Mutating a minibinder against an FrmR family regulator

The target is a DNA-binding transcriptional regulator of the FrmR family from Bacillaceae, or possibly one domain of it. The site is a mostly helical surface that mixes charged and hydrophobic side chains, and the binder is a 93-residue minibinder. Every structure and binding outcome here comes from prediction, and none has been measured.

Target sequence: MKYDDNIKNRMKRIQGQISGVLKMMEEEKDCKDVVTQLSAVKSALDRTSALVVSKNLEACIRQADSDENAEKLINEAVNLLVKSR

Starting binder: PSKKKLDKILKIATILFTLLSLIAKGEDITPEDIDEEVKDAFADDDDDELDDDEKEALKQVIEELQNADLDLDDVEKFAQKAIKKIRKEMKKQ

In silico complex, binder last:
């Protein structure tokens, strides 16, 4: 799958968030503040993962060389979208 | 449908699939989250390809889906129906 700049920029933003959490720990910030930021990082990761799967599904839909192969790839992508565990 | 219209439909579908998968996992989706997903999806265009009425319609649909308390089976059925309709439109090219 080709990953565009939107996805990569989300990951770069998450890297900054993680670095910020580590800095808060080094500065001995309150546990509540650190956990709040960790929750924000987790949410950002979940959203990025959902976007990756959805963009893969979009790519499968756009690639229409044959109905049988496209349907198989699309069904696998839908299963990943809704049943990824 | 034109290439522009099909491209717009696929971007809207990607936004819906992204947000629905998050809703099905128990995430709360705010209007700000929807604005961010729309902005990111259309970021490569100088012009906003969703007008204000389309943005509001999208937000209303997402709010209704979030309030409907959908499970994963419901999201799968929605995705499959949407994909079948999109593929029908693609074959009209």
């Amino acid at each position: 799958m080709k990953y565009d700049d939107n996805i990569k920029n989300r990951m770069k933003r998450i890297q900054g968030q993680i670095s910020g959490v580590l800095k808060m720990m080094e500065e001995e910030k309150d546990c509540k503040d650190v956990v709040t930021q960790l929750s924000a990082v987790k949410s950002a990761l979940d959203r990025t993962s959902a976007l990756v799967v959805s963009k893969n599904l979009e790519a499968c839909i756009r690639q229409a060389d044959s109905d049988e192969n496209a349907e198989k790839l699309i069904n696998e992508a839908v299963n990943l979208l809704v049943k990824s565990r | 449908p034109s290439k522009k219209k099909l491209d717009k439909i696929l971007k809207i579908a990607t936004i819906l699939f992204t947000l629905l998968s998050l809703i099905a996992k128990g995430e709360d989706i705010t209007p700000e989250d929807i604005d961010e997903e729309v902005k990111d999806a259309f970021a490569d265009d100088d012009d906003d390809e969703l007008d204000d009425d389309e943005k509001e319609a999208l937000k209303q649909v997402i709010e209704e889906l979030q309030n409907a308390d959908l499970d994963l089976d419901d999201v799968e059925k929605f995705a499959q129906k949407a994909i079948k309709k999109i593929r029908k439109e693609m074959k009209k090219q």

Each mutant is made from, and compared with, the best design so far, called the reference. All mutations are in the binder.

The first mutation, Lys84Arg, changes a helix 4 lysine that has no steady contact with the target. The mutant is predicted to bind worse. It cannot be placed reliably on the target, so no contacts explain the result.

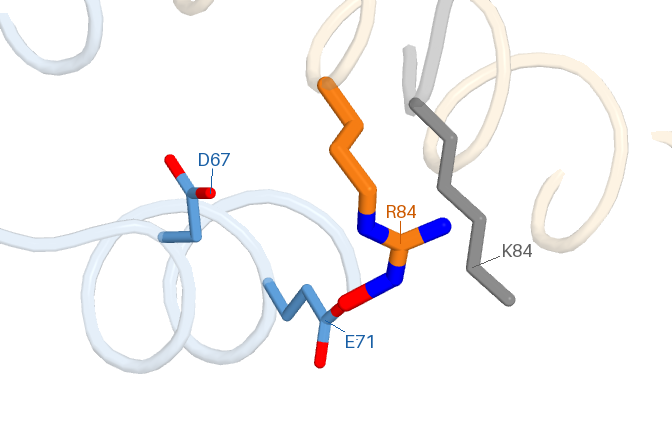
Lys84Arg near target Asp67 and Glu71, with the old side chain gray, the new one orange and target residues blue. Throughout, dashed lines are the polar contacts of just the one model drawn; the text goes by what most predictions agree on, which may be fewer bonds.

Met90Leu replaces a helix 4 methionine that rests against target Ile61 and Arg62. Predicted affinity decreases sharply, and the binding arrangement becomes uncertain. Both residues are hydrophobic, so methionine's reach and flexibility may be what matters.

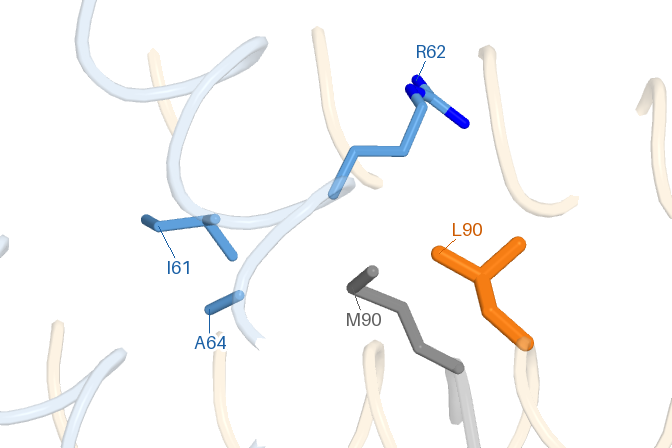
Met90Leu with target Ile61, Arg62 and Ala64.

In helix 1, Lys25Met changes a lysine that only grazes target Ser84. Predicted affinity increases, and this mutant becomes the reference. The methionine lies against target Asp46 and Arg85, perhaps helped by shedding a positive charge beside the arginine. Contacts also shift along the helix, with binder Phe17 gaining some while Leu10 and Thr14 lose some.

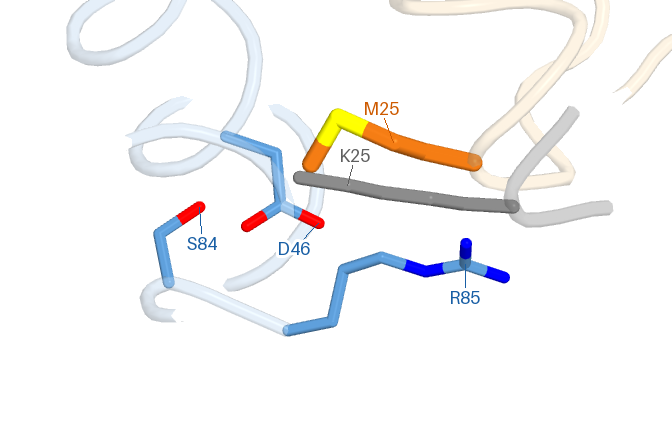
Lys25Met with target Asp46, Ser84 and Arg85.

Glu27His alters a loop glutamate that hydrogen-bonds to target Ser43 and sits near the likewise negative Asp46. Predicted affinity is about the same, so the reference stays. Histidine removes the like-charge pairing and hydrogen-bonds to both target residues, but the tidier contacts bring no evident gain.

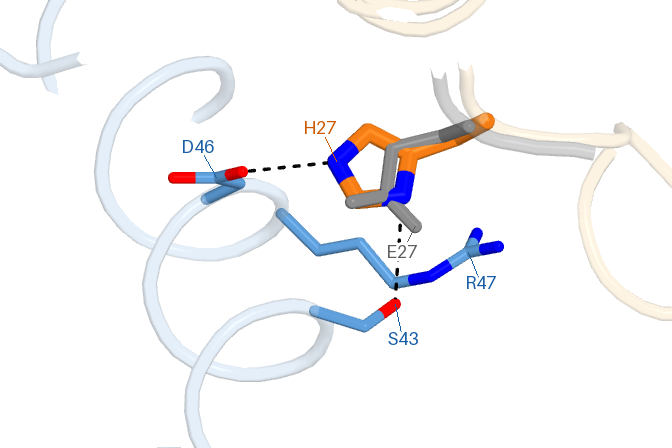
Glu27His with target Ser43, Asp46 and Arg47.

Phe17His swaps the helix 1 ring that nestles among target Ser54, Leu57, Val78 and Leu81. This mutant is predicted to bind far worse, and its placement is unreliable. A smaller, polar ring is probably a poor match for such a hydrophobic patch.

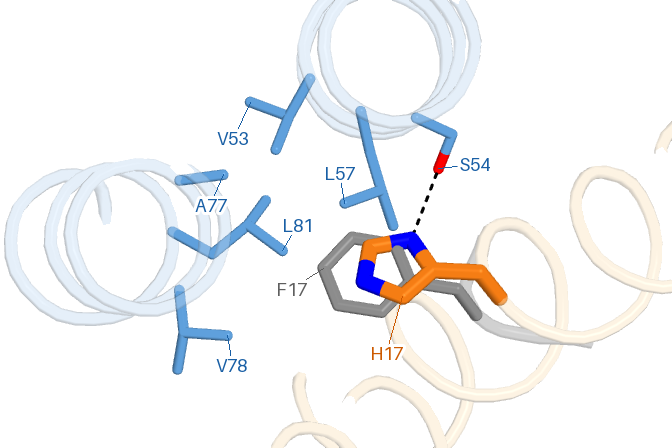
Phe17His with target Ser54, Leu57, Val78 and Leu81.

Arg87Leu removes a helix 4 arginine that forms a salt bridge with target Asp67, hydrogen-bonds to the Ser66 backbone and touches Ala70. Predicted affinity hardly changes, and arginine is retained. Leucine only brushes target Ile61 and Ala70, which suggests that the lost polar contacts contribute little overall.

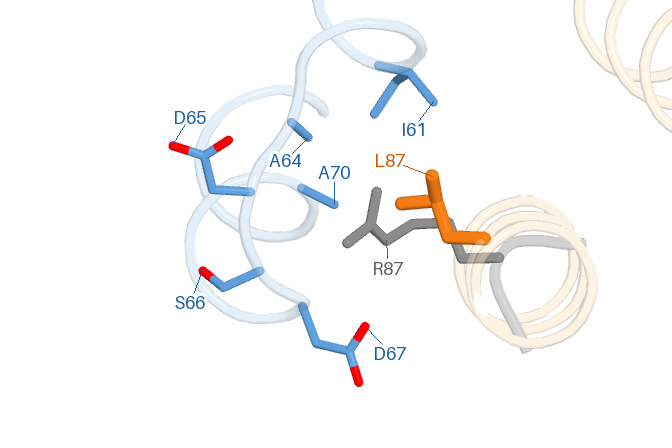
Arg87Leu with target Ile61, Ser66, Asp67 and Ala70.

Ala24Ile enlarges a helix 1 alanine in faint contact with target Arg85. Predicted affinity is much lower. The mutant makes a backbone hydrogen bond to that arginine, while binder Leu72 and Glu76 lose contact with target Leu81 and Asn75, respectively. The added bulk may shift how the binder sits.

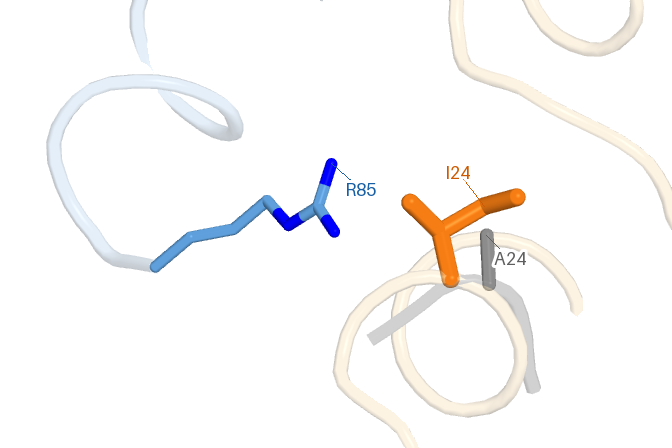
Ala24Ile with target Arg85.

In helix 2, Glu36Tyr replaces a glutamate that forms salt bridges with target Arg10 and Arg13. The mutant is predicted to bind about as well as the reference and is not kept. Tyrosine leans on target Arg10, possibly making up for the lost charge pairing.

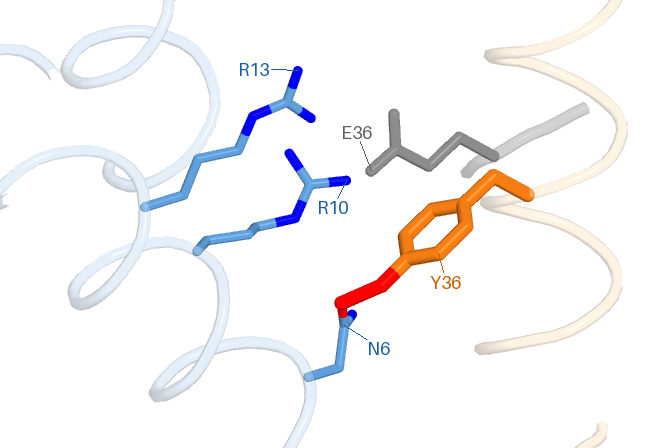
Glu36Tyr with target Asn6, Arg10 and Arg13.

Thr14Gln lengthens a helix 1 residue that sits against target Ser54 and Glu58. Predicted affinity decreases greatly. Glutamine keeps those neighbours, hydrogen-bonds to Ser54 and reaches target Lys55, while binder Leu10 loses touch with Glu58. These contacts do not clearly explain the drop, though the space may suit a compact side chain.

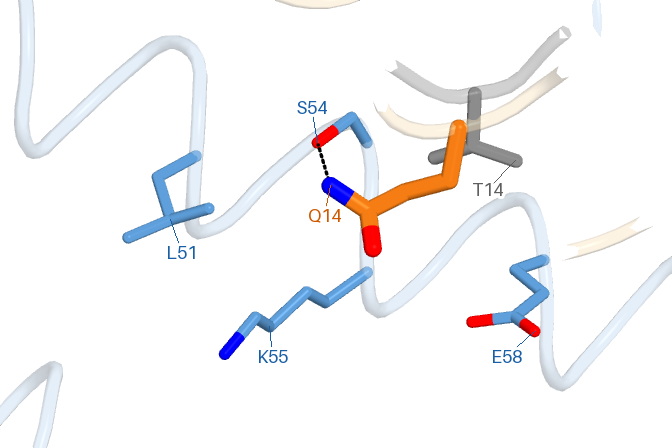
Thr14Gln with target Leu51, Ser54, Lys55 and Glu58.

Leu72Phe changes a helix 4 leucine that touches target Leu81 and Val82. This mutant is predicted to bind far better, making Lys25Met+Leu72Phe the reference. The ring keeps both contacts and adds target Val78, and binder Met25 now reaches Leu81. The larger side chain probably covers this hydrophobic patch more completely.

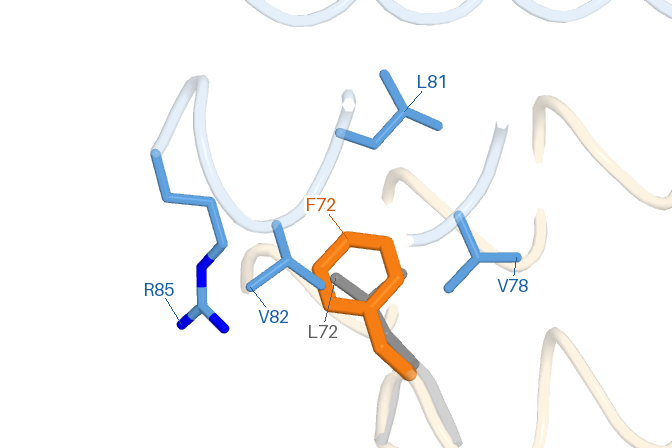
Leu72Phe with target Val78, Leu81, Val82 and Arg85.

Met25Lys restores the original lysine where methionine now contacts target Asp46, Leu81 and Arg85. Predicted affinity is far lower, so methionine stays. The lysine forms a salt bridge with target Asp46 and a hydrogen bond with Ser84, yet both directions of this swap suggest that nonpolar packing is worth more here.

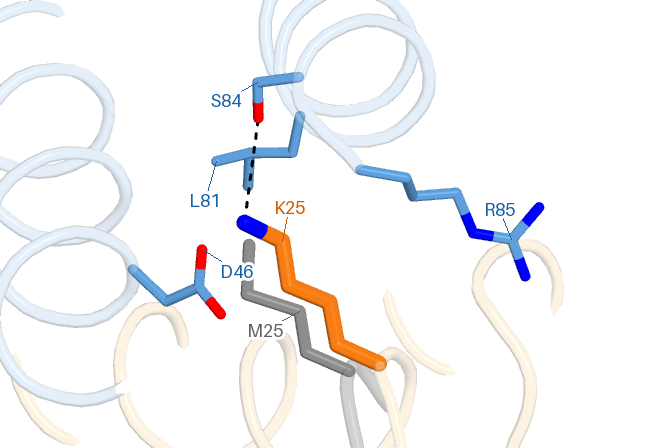
Met25Lys with target Asp46, Leu81, Ser84 and Arg85.

Ala41His replaces a helix 2 alanine that makes no consistent target contact. Predicted affinity is higher, and the mutation joins the reference. Histidine meets target Leu51 and hydrogen-bonds to Ser54, while binder Phe42 gains a backbone hydrogen bond to target Asn6. The ring likely engages surface that alanine cannot reach.

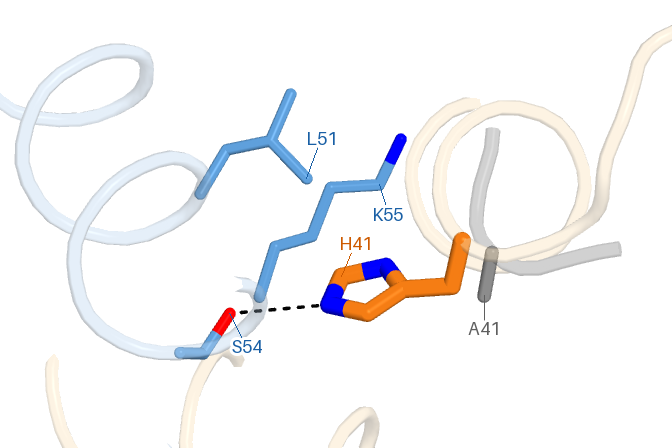
Ala41His with target Leu51, Ser54 and Lys55.

Nearby, Lys39Arg changes a lysine that just skims target Asn6. Predicted affinity is essentially unchanged, and the reference stands. Arginine makes the same marginal contact, as might be expected at the rim of an interface.

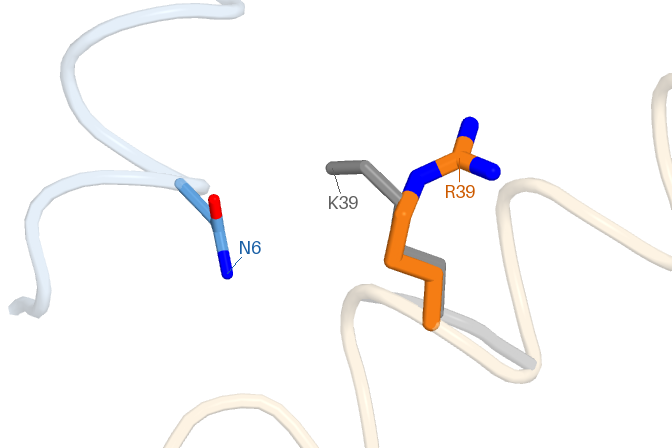
Lys39Arg with target Asn6.

Arg87Leu is now made in the current reference, where the arginine pairs with target Asp67, touches Ala70 and hydrogen-bonds to the backbones of Ala64 and Ser66. Predicted affinity again holds level, and the mutation is not kept. Leucine makes only glancing contacts, and binder Lys91 loses its own salt bridge to Asp67. New packing by binder Leu10, Lys84 and Lys88 may compensate.

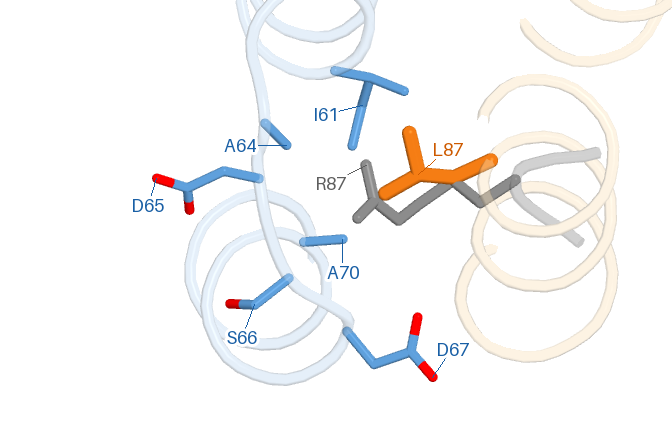
Arg87Leu with target Ile61, Ala64, Ser66, Asp67 and Ala70.

Leu22Phe enlarges a helix 1 leucine lying against target Arg47. The mutant is predicted to bind about equally well, so leucine remains. The ring adds contact with target Ala50, which apparently offers too little surface to matter.

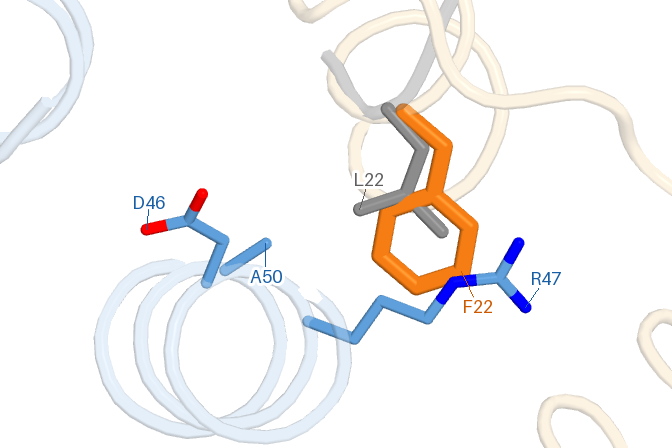
Leu22Phe with target Asp46, Arg47 and Ala50.

His41Phe exchanges the histidine that touches target Leu51 and hydrogen-bonds to Ser54. Predicted affinity decreases. Phenylalanine contacts target Leu51, Ser54 and Lys55 but cannot make that hydrogen bond, and the backbone bond between binder Phe42 and target Asn6 also disappears. Histidine's advantage over both alanine and phenylalanine suggests that reach and polarity count together.

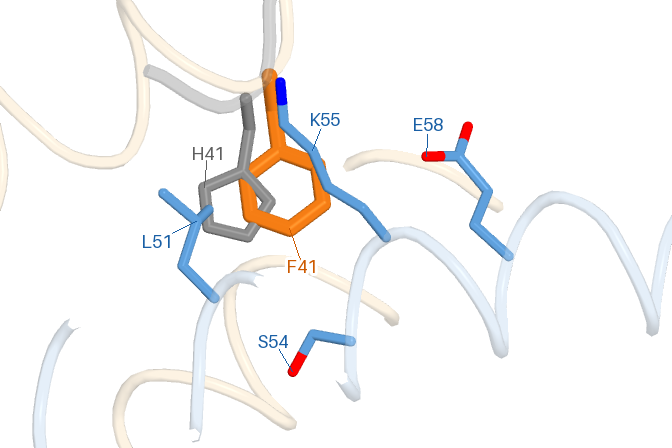
His41Phe with target Leu51, Ser54, Lys55 and Glu58.

Gln80Ile replaces a helix 4 glutamine that contacts target Glu71 and Ile74 and hydrogen-bonds to the Glu71 backbone. Predicted affinity is similar, and glutamine stays. Isoleucine keeps the packing without the hydrogen bond, a loss perhaps offset by a new salt bridge from binder Lys84 to target Glu71.

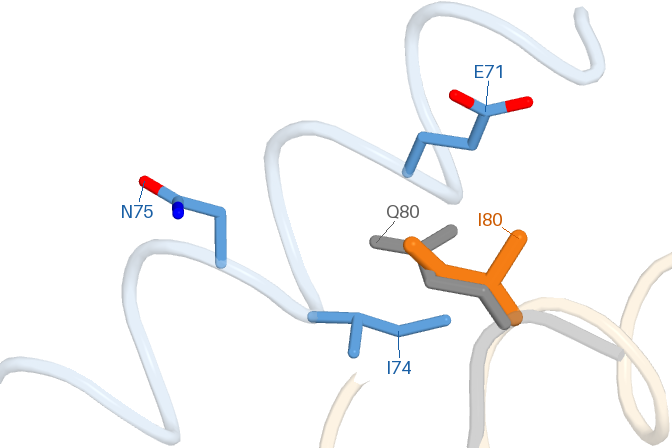
Gln80Ile with target Glu71, Ile74 and Asn75.

Asp7Asn neutralizes a helix 1 aspartate that forms a salt bridge with target Arg62. There is no real change in predicted affinity, and the reference is retained. Asparagine hydrogen-bonds to the same arginine, which seems to be an adequate substitute.

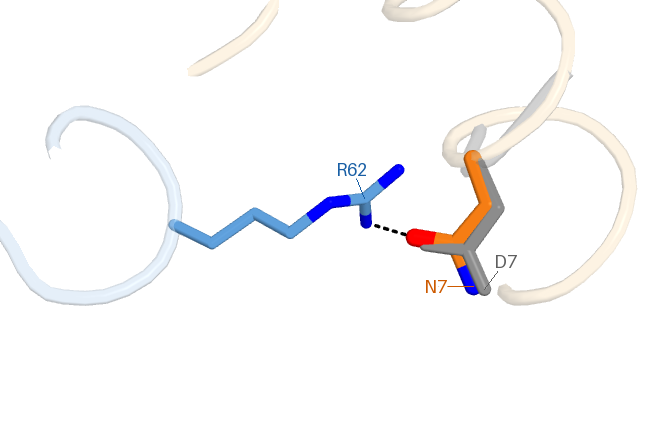
Asp7Asn with target Arg62.

The best design is Lys25Met+Ala41His+Leu72Phe. It is predicted to bind far better than the starting binder, and its interface is modelled with confidence.

Final binder: PSKKKLDKILKIATILFTLLSLIAMGEDITPEDIDEEVKDHFADDDDDELDDDEKEALKQVIEELQNADLDFDDVEKFAQKAIKKIRKEMKKQ

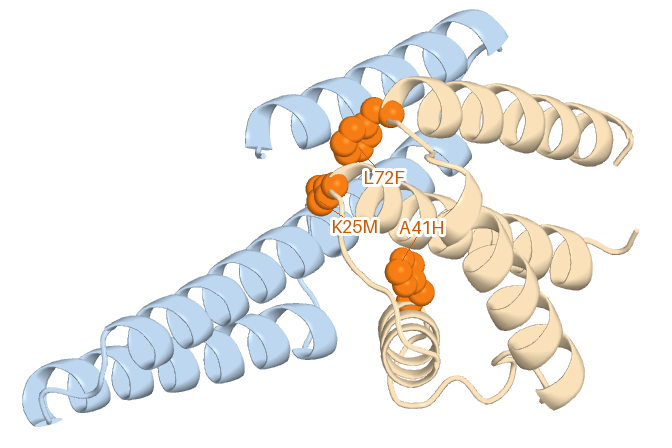
The final complex, with the target pale blue, the binder pale orange and the side chains changed by Lys25Met+Ala41His+Leu72Phe as orange spheres.

Against this target, the predictions favor thorough nonpolar coverage of the patch formed by its Leu57, Val78, Leu81 and Val82. In the binder, that means phenylalanine at positions 17 and 72, with methionine at 25 along the patch's edge. They also favor histidine at 41, where it can both touch target Leu51 and hydrogen-bond to Ser54, and retaining methionine at 90.

Binder positions 7, 27, 36, 80 and 87 make polar contacts, but each tolerates the substitution tried, as do 22 and 39. An extra hydrogen bond or salt bridge is therefore no guarantee of higher predicted affinity. The binder changes to avoid are histidine at 17, lysine at 25, phenylalanine at 41, enlarging Thr14 to glutamine or Ala24 to isoleucine, and the seemingly conservative Lys84Arg and Met90Leu.